# Nanobody recognition of ribosome-binding factor A

Ribosome-binding factor A is a bacterial protein that assists maturation of the small ribosomal subunit, and the version studied here came from Nitrosococcus oceani. The site spanned two helical stretches and a loop leading into a strand, with hydrophobic side chains bordered by charged ones.

Target sequence: MSQEFSRARRVGELLQRELARLFQEELKDPRVKLVTVSHVRVSPDLRQAKAYVTFLGKEEDTQEQLAVLNKAAGFLQHGLSQRVELRVIPRLQFVYDDSIERGRRLSALIDKAVQKETDGESDNSTE

Starting nanobody (VHH): QVQLQESGGGLVQPGGSLRLSCAASGTSLSITFRGWYRQAPGKERELVASIFGKSLTYYAESVEGRFTISRDNVKNTLYLQMNSLKPEDTAMYYCRDEITDSWGQGTQVTVSS

In silico complex, binder last:
């Protein structure tokens, strides 16, 4: 059990590292840092990989840049096959890593709950 | 929206060389995925070469070893260096932005004696 899960994790770590290196080499622009690969989750059968990414730049560009990566996923998979010693590279899908945004939302909800608790001692007008 | 303008085509003898250029404008995205396509008379348009980012490339078998795709980030220009040209390379060559599916107007390459 742990050996199969460990292999998928190790492949994910390898792909994360190599994707990050590939993006740094291919998308290097001193004016813009473009793509951060947060982690890569590989399926237990090693056939599928979700690469979680964030983008430096305007938030409104995130979906377009994600579409760029997914349009190029097969091309990137080929590029990885030249860089790693895996017989088969898992099929790549890029997804936005929204963990930072979820953290901000949770923080804002906590702040609202604290303020509502304080306001609730006097009245119930907070929305 | 990407606007693309090809140039550099012409008439050349077999064994000769040409360098095609494709100037791009109107893009705000720093991630690029672009390609060169060609269409010979009576044939379907076919992919010749692609480039992702600075140097991650693909070539059709018929041109590998003879053609080189590259780009200049500062000028936002895509290039196709075509060496050892053959009559079979005669076609209209198009630049494409693979992200927006935008095409240039094309530049004619004719290889004949």
């Amino acid at each position: 059990m742990s050996q199969e899960f460990s292999r998928a994790r190790r492949v994910g770590e390898l792909l994360q590292r190599e994707l990050a290196r590939l993006f740094q080499e291919e998308l290097k622009d001193p004016r813009v840092k473009l793509v951060t690969v947060s982690h890569v989750r590989v399926s237990p059968d090693l056939r599928q990989a979700k690469a979680y990414v964030t983008f430096l730049g305007k938030e409104e560009d995130t979906q377009e840049q994600l579409a760029v990566l997914n349009k190029a996923a097969g091309f990137l998979q080929h590029g990885l096959s030249q860089r790693v010693e895996l017989r088969v590279i898992p099929r790549l899908q890029f997804v936005y890593d929204d963990s930072i945004e979820r953290g901000r939302r949770l923080s804002a909800l906590i702040d609202k709950a604290v303020q509502k608790e304080t306001d609730g001692e006097s009245d119930n007008s907070t929305e | 929206q990407v606007q693309l303008q090809e140039s550099g085509g012409g008439l050349v003898q077999p064994g000769g060389s040409l360098r095609l250029s494709c100037a791009a404008s109107g893009t705000s995205l720093s991630i690029t995925f672009r390609g060169w396509y060609r269409q010979a008379p009576g044939k379907e348009r076919e992919l010749v070469a692609s480039i992702f980012g600075k140097s991650l490339t693909y070539y059709a078998e018929s041109v590998e070893g003879r053609f080189t795709i590259s780009r200049d980030n500062v000028k936002n220009t895509l290039y196709l260096q075509m060496n050892s040209l053959k009559p079979e390379d005669t076609a209209m060559y198009y630049c494409r932005d693979e992200i927006t599916d935008s095409w240039g107007q094309g530049t004619q390459v004719t290889v004949s004696s």

All structures and changes in binding were computed, not measured. Residues are numbered sequentially along each chain, without an antibody scheme. Each round mutated the working design, the best so far, and was compared with it.

## The CDR1 and CDR2 loops

Round 1 combined L29W and K54A. In the binder's CDR1, Leu29 had touched target Asp61 and Glu64, while Lys54 in CDR2 lay against target Glu26 and hydrogen-bonded to it through the backbone. Predicted binding was improved, and both mutations entered the working design. Trp29 contacted target Glu64 and Val68, and Ala54 kept the backbone bonds, which need no lysine side chain. The broad indole may have covered hydrophobic surface better, but neither mutation could be credited alone.

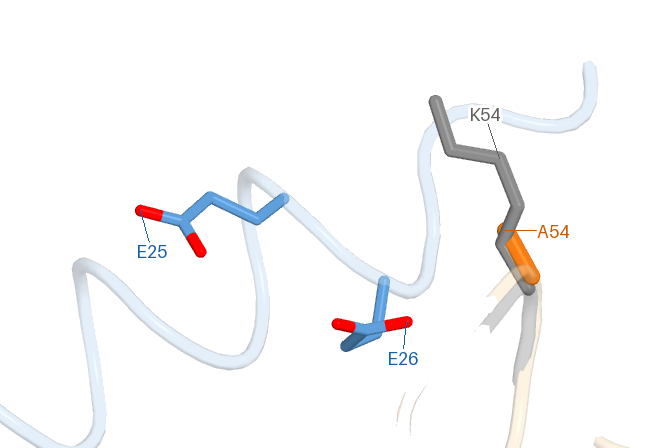
K54A near target Glu25 and Glu26, with the old side chain gray, the new one orange and target residues blue. Throughout, dashed lines are the polar contacts of just the one model drawn; the text follows the consensus of the predictions, so the two can differ.

Round 2 paired I31L with Y58L. The binder's Ile31 had rested on target Leu27 and Val68, and its Tyr58 on target Phe75. The variant underperformed in silico and was dropped. Leu31 exchanged target Val68 for Val32, while Leu58 reached target His78 as well as Phe75. Altered branching at position 31 may have spoiled the fit, although this round could not separate the mutations.

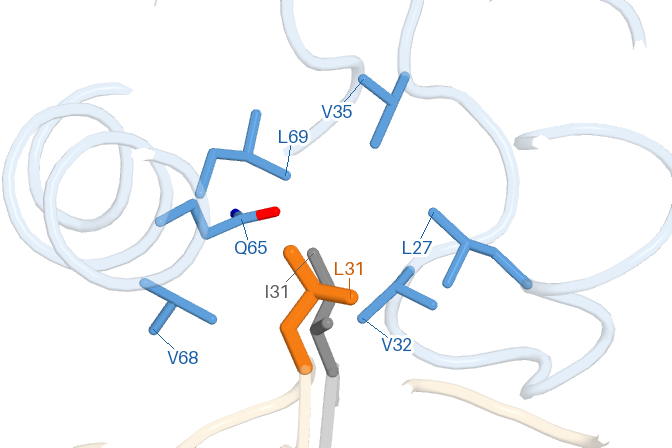
I31L among target Leu27, Val32, Val35, Gln65, Val68 and Leu69.

## The patch around target Phe75

Round 3 introduced F52L in CDR2, where Phe52 had nestled among target Phe23, Leu27, Ala72, Phe75 and Leu76. Predicted binding was sharply reduced, so phenylalanine stayed. Leu52 kept these partners except Phe23, and the backbone-to-backbone bond between binder Ala54 and target Glu26 disappeared. A smaller, nonaromatic side chain probably filled the hollow too poorly to hold the loop in place.

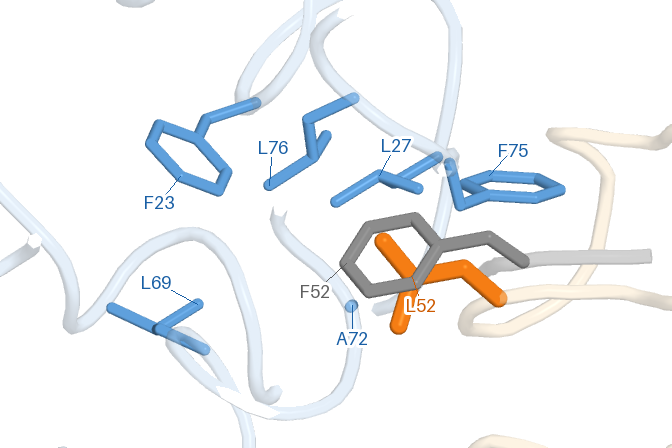
F52L with target Phe23, Leu27, Ala72, Phe75 and Leu76.

In round 4, F52V changed the same binder residue, and Y58H replaced the tyrosine lying on target Phe75. The pair ranked far lower and was discarded. The model could not place the nanobody with confidence, leaving no reliable contacts to interpret. Valine likely left the hollow underfilled, though the histidine may have contributed.

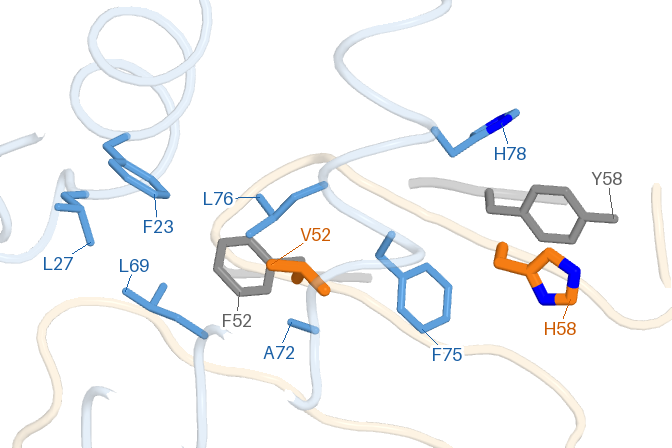
F52V and Y58H near target Phe23, Leu27, Phe75, Leu76 and His78.

Round 5 tested F52S alone, exchanging the binder's ring in that hydrophobic hollow for a small hydroxyl side chain. This was a much poorer predicted binder, and the working design stood. No dependable pose emerged. Serine presumably supplied neither the bulk nor the nonpolar surface that the surrounding leucines and phenylalanines favored.

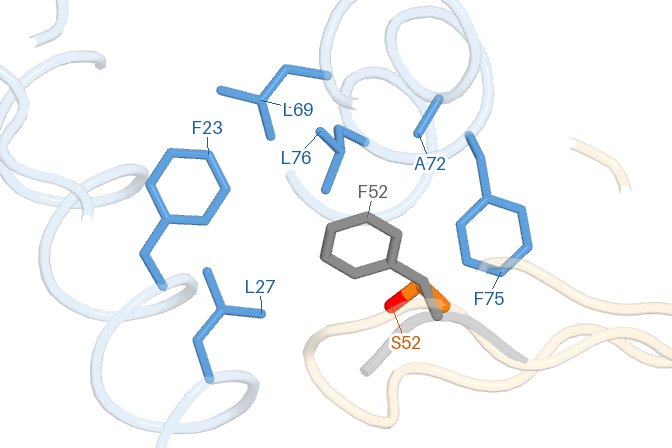
F52S laid onto the earlier design's pose, with target Phe23, Leu27, Phe75 and Leu76.

## CDR3 and the flanks of the patch

Round 6 made I99Q in CDR3, where Ile99 had leaned on target Val68. The mutation was predicted to impair binding and was not kept. Gln99 still touched Val68, but the binder's Trp29 and Ile31 both lost hold of it. A flexible amide was probably a poorer match for valine than a compact hydrocarbon, and the disturbance seemed to extend into CDR1.

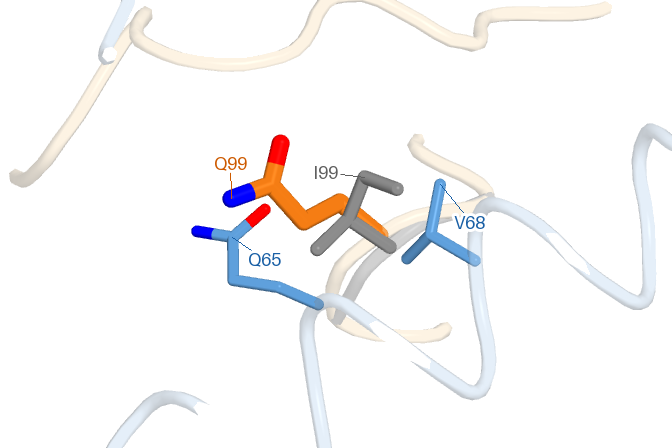
I99Q beside target Gln65 and Val68, with the old binder laid onto the new pose.

In round 7, Y58F removed the hydroxyl from the binder tyrosine resting on target Phe75. Predicted binding was essentially unchanged, and Tyr58 remained. Phe58 made the same contact, suggesting that the hydroxyl contributed little.

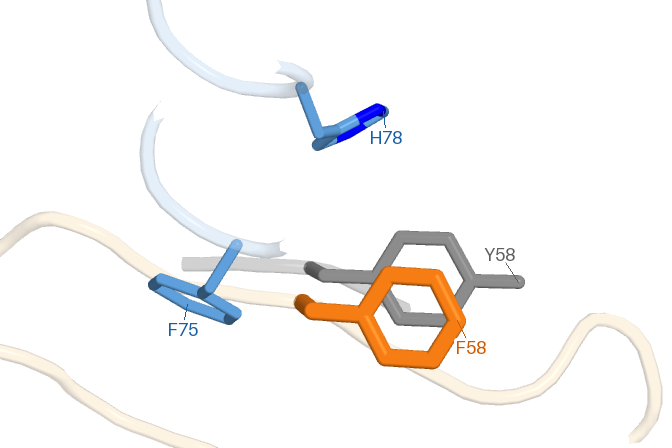
Y58F next to target Phe75 and His78.

Round 8 joined S50N to F52E. The binder's Ser50 had touched target Phe75, beside Phe52 in its hollow. The variant underperformed badly in silico and was set aside. Its position on the target was uncertain. Burying a carboxylate among nonpolar residues would be costly and was a likely cause, but the asparagine's share was unknown.

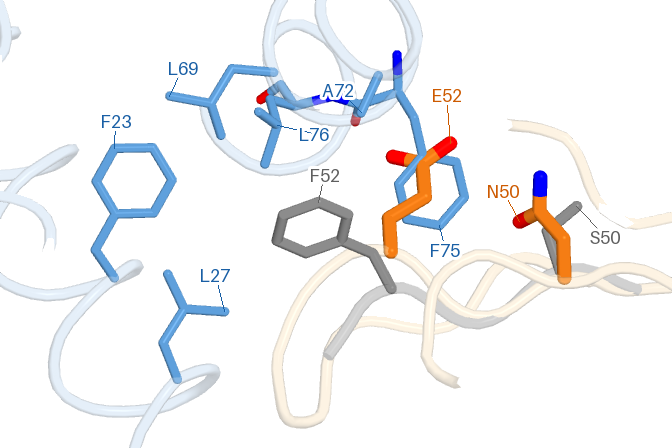
F52E and S50N laid onto the earlier design's pose, near target Leu27, Ala72, Phe75 and Leu76.

Round 9 substituted I99M at the binder's contact with target Val68. It ranked lower, leaving Ile99 in place. Met99 kept Val68 and extended to target Glu64, so lost contact at this position did not explain the result. Taken with glutamine, it suggested a preference for a compact, branched side chain over a long, flexible one.

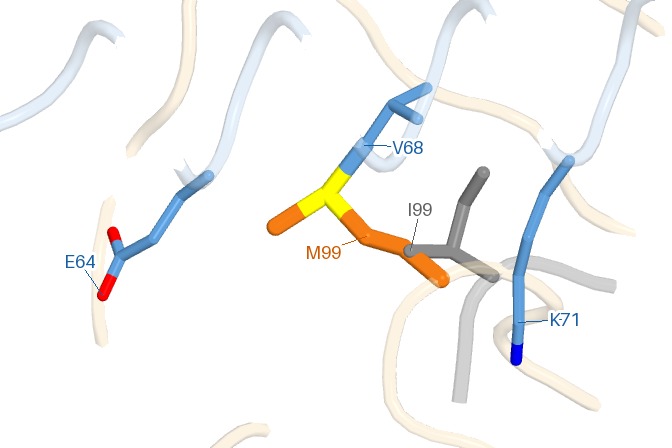
I99M with target Glu64, Val68 and Lys71.

Round 10 brought together W29Y and L56H. The binder's Trp29 had covered target Glu64 and Val68, while its Leu56 touched target Leu22, Glu26 and Phe75 and made a backbone hydrogen bond to Glu26. Predicted binding was greatly reduced, and neither mutation was retained. The model settled on no reliable arrangement. A smaller ring at 29, a polar one at 56, or both could have weakened the hydrophobic packing.

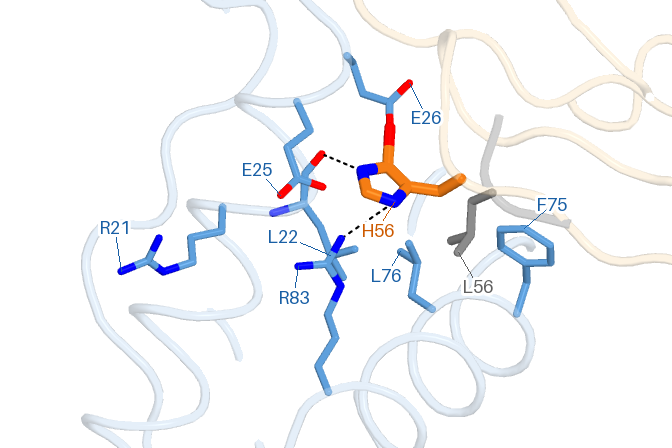
L56H near target Leu22, Glu25, Glu26, Phe75 and Leu76.

Round 11 applied F33M and T57L. The binder's Phe33 had lain across target Ala72 and Phe75, which its Thr57 only grazed. The result was a far poorer predicted binder and was abandoned. It too lacked a trustworthy pose. Losing a flat ring against the helix was a plausible cause, though an effect of Leu57 on CDR2 could not be excluded.

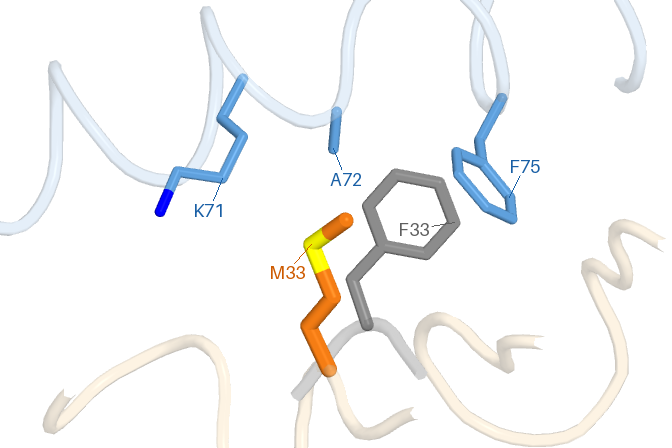
F33M facing target Lys71, Ala72 and Phe75.

In round 12, D101E lengthened the CDR3 aspartate that formed a salt bridge with target Lys71. The variant ranked about level, so Asp101 stayed. Glu101 preserved the bridge, probably because the flexible lysine could accommodate either length.

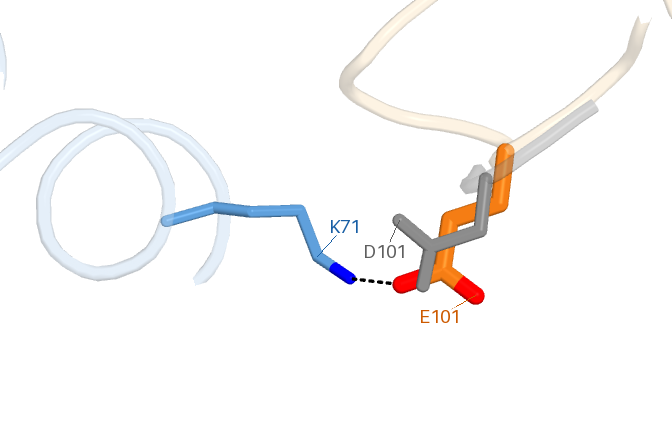
D101E opposite target Lys71.

Round 13 combined I31L and D101E, altering the binder's contact with target Leu27 and Val68 and its bridge to target Lys71. Together they were predicted to impair binding and were not adopted. The bridge survived, but Leu31 lost Val68, and binder Ala54 lost its backbone-to-backbone bond with target Glu26. Since D101E alone had been neutral, leucine's different shape was the likelier cause, consistent with round 2.

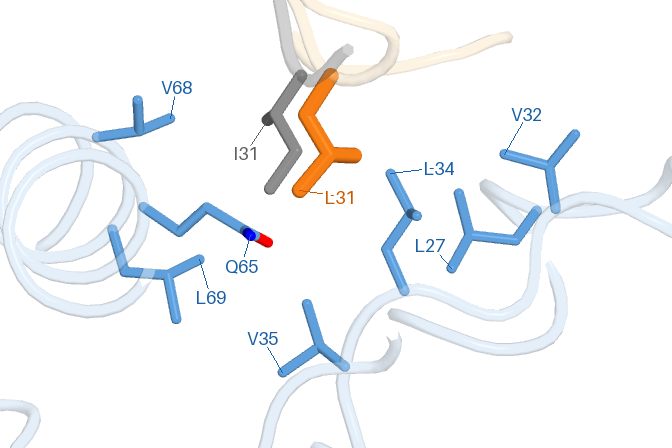
I31L surrounded by target Leu27, Val32, Leu34, Val35 and Val68.

## The target's loop and the rim of the site

Round 14 introduced T32I in CDR1, where Thr32 had made no persistent contact with the target. The variant outperformed the working design in silico and replaced it. Ile32 packed against target Leu27 and Val32, while binder Ile31 let go of target Leu27 and Val68. Isoleucine keeps threonine's branching but lacks its hydroxyl, which likely suited these nonpolar partners.

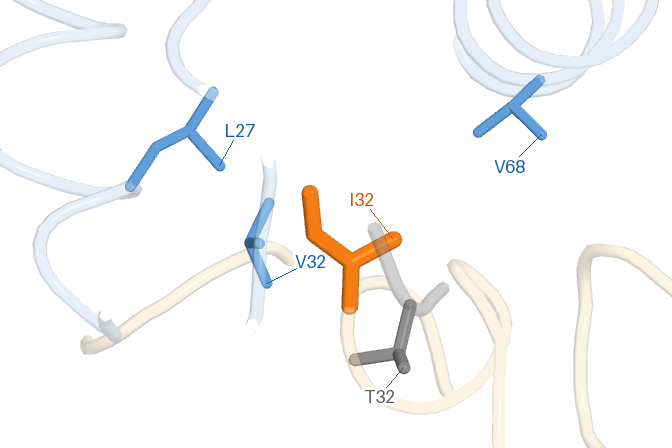
T32I with target Leu27, Val32 and Val68.

Round 15 placed G53Q in CDR2, at a glycine that had only brushed target Glu26. It ranked far lower, and glycine was retained. Gln53 touched target Glu26 and Val32, and CDR1 gained some contacts, but the binder's Ile32 and Phe52 both lost target Leu27. The added side chain may have wedged them away or strained a turn that relied on glycine's flexibility.

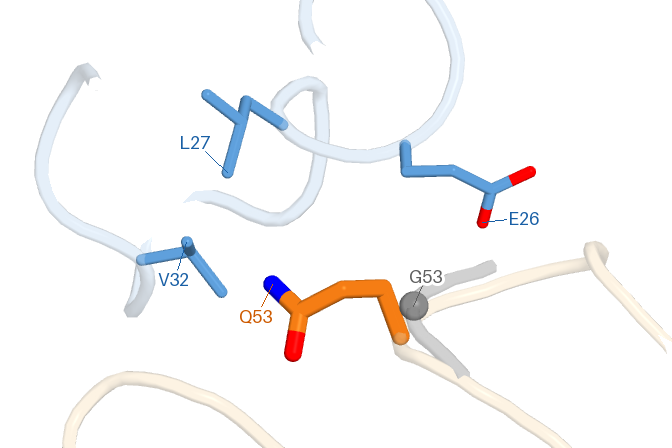
G53Q near target Glu26, Leu27 and Val32.

In round 16, D101T removed the binder charge paired with target Lys71. Predicted binding barely moved, and the aspartate was kept. Thr101 scarcely reached the lysine. The salt bridge therefore seemed dispensable, as is common where water competes for exposed charges.

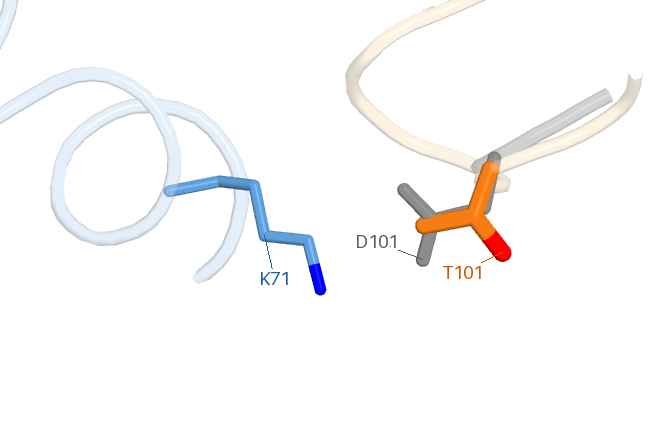
D101T beside target Lys71.

Round 17 tested F52K, replacing the binder ring that touched target Leu27, Ala72, Phe75 and Leu76. It was predicted to impair binding severely and went no further. The model offered no convincing pose. Like the other replacements here, lysine lacked the broad ring, and it would probably also have brought a charge into nonpolar surroundings.

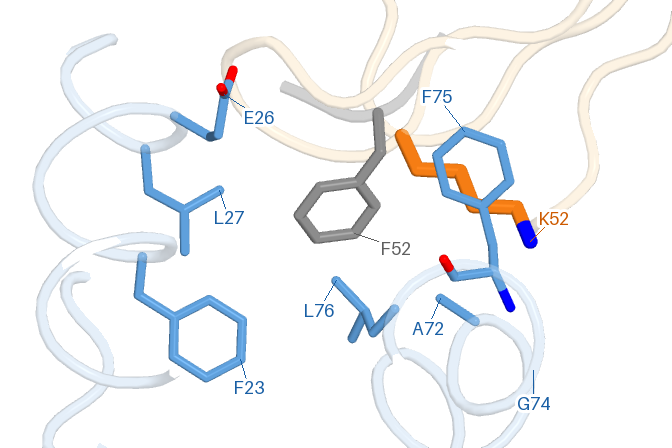
F52K laid onto the earlier design's pose, among target Leu27, Ala72, Phe75 and Leu76.

Round 18 made Y58Q, where the binder's tyrosine now touched target Phe75 and His78. Predicted binding was about the same, and Tyr58 was left in place. Gln58 maintained both contacts, implying that this position did not require an aromatic ring.

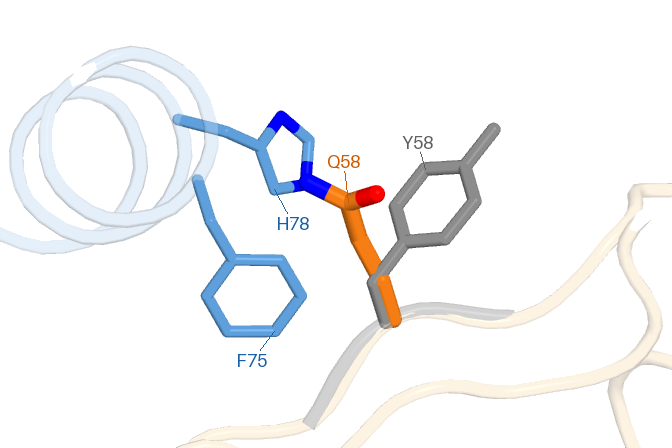
Y58Q alongside target Phe75 and His78.

Round 19 introduced S28I in CDR1, where Ser28 had had no stable target partner. This was a better predicted binder and became the working design. Ile28 lay against target Asp29, Arg31 and Val32, while binder Trp29 gained target Val35 and Leu69. Isoleucine probably covered the valine and the nonpolar stems of the charged residues, helping to seat the neighboring tryptophan.

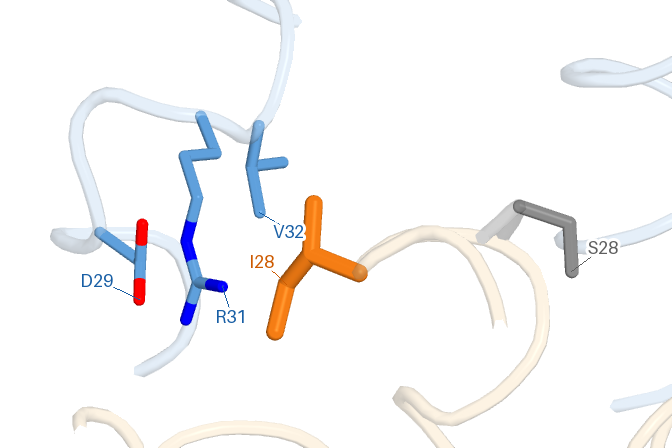
S28I with target Asp29, Arg31 and Val32, the old binder laid onto the new pose.

## The assembled interface

The best design overall carried S28I, L29W, T32I and K54A. It ranked far higher in predicted binding than the starting nanobody, and its interface was modelled with confidence.

Final sequence: QVQLQESGGGLVQPGGSLRLSCAASGTIWSIIFRGWYRQAPGKERELVASIFGASLTYYAESVEGRFTISRDNVKNTLYLQMNSLKPEDTAMYYCRDEITDSWGQGTQVTVSS

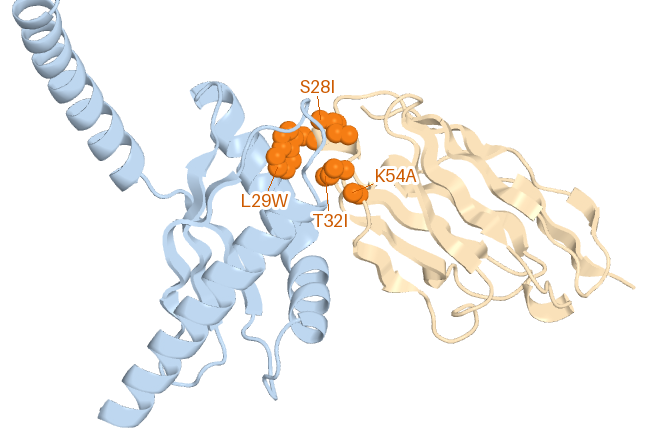
The whole final complex, with the target pale blue, the binder pale orange and side chains that differ from the start as orange spheres.

## What the target wants from a binder

The predictions favored a large aromatic side chain at binder position 52, set among target Leu27, Ala72, Phe75 and Leu76. Every variant that replaced this phenylalanine ranked far lower. The binder's Phe33 and Leu56 flanked it on target Phe75 and looked worth preserving, although each was changed only alongside another mutation.

In CDR1, the predictions favored hydrophobic side chains facing the target's loop, with isoleucine at 28 and 32 supported by single mutations. Binder Trp29 ended up against target Val32, Val35, Gln65, Val68 and Leu69, but its contribution was never isolated. In CDR3, isoleucine at 99 suited target Val68 better than glutamine or methionine did.

Polar recognition centered on target Glu26, hydrogen-bonded by binder residues 54 to 56, largely through their backbone, so alanine sufficed at 54. The binder's framework Asn73 and Asn76 added hydrogen bonds to target Asp29 and Arg31 but went untested. Binder position 58 tolerated phenylalanine or glutamine, and 101 did not need its charge.

The predictions argued against small, aliphatic or charged replacements at binder position 52, glutamine in place of Gly53, long flexible side chains at 99 and, less directly, leucine at 31. They favored well-fitted nonpolar surface around an undisturbed CDR2 turn.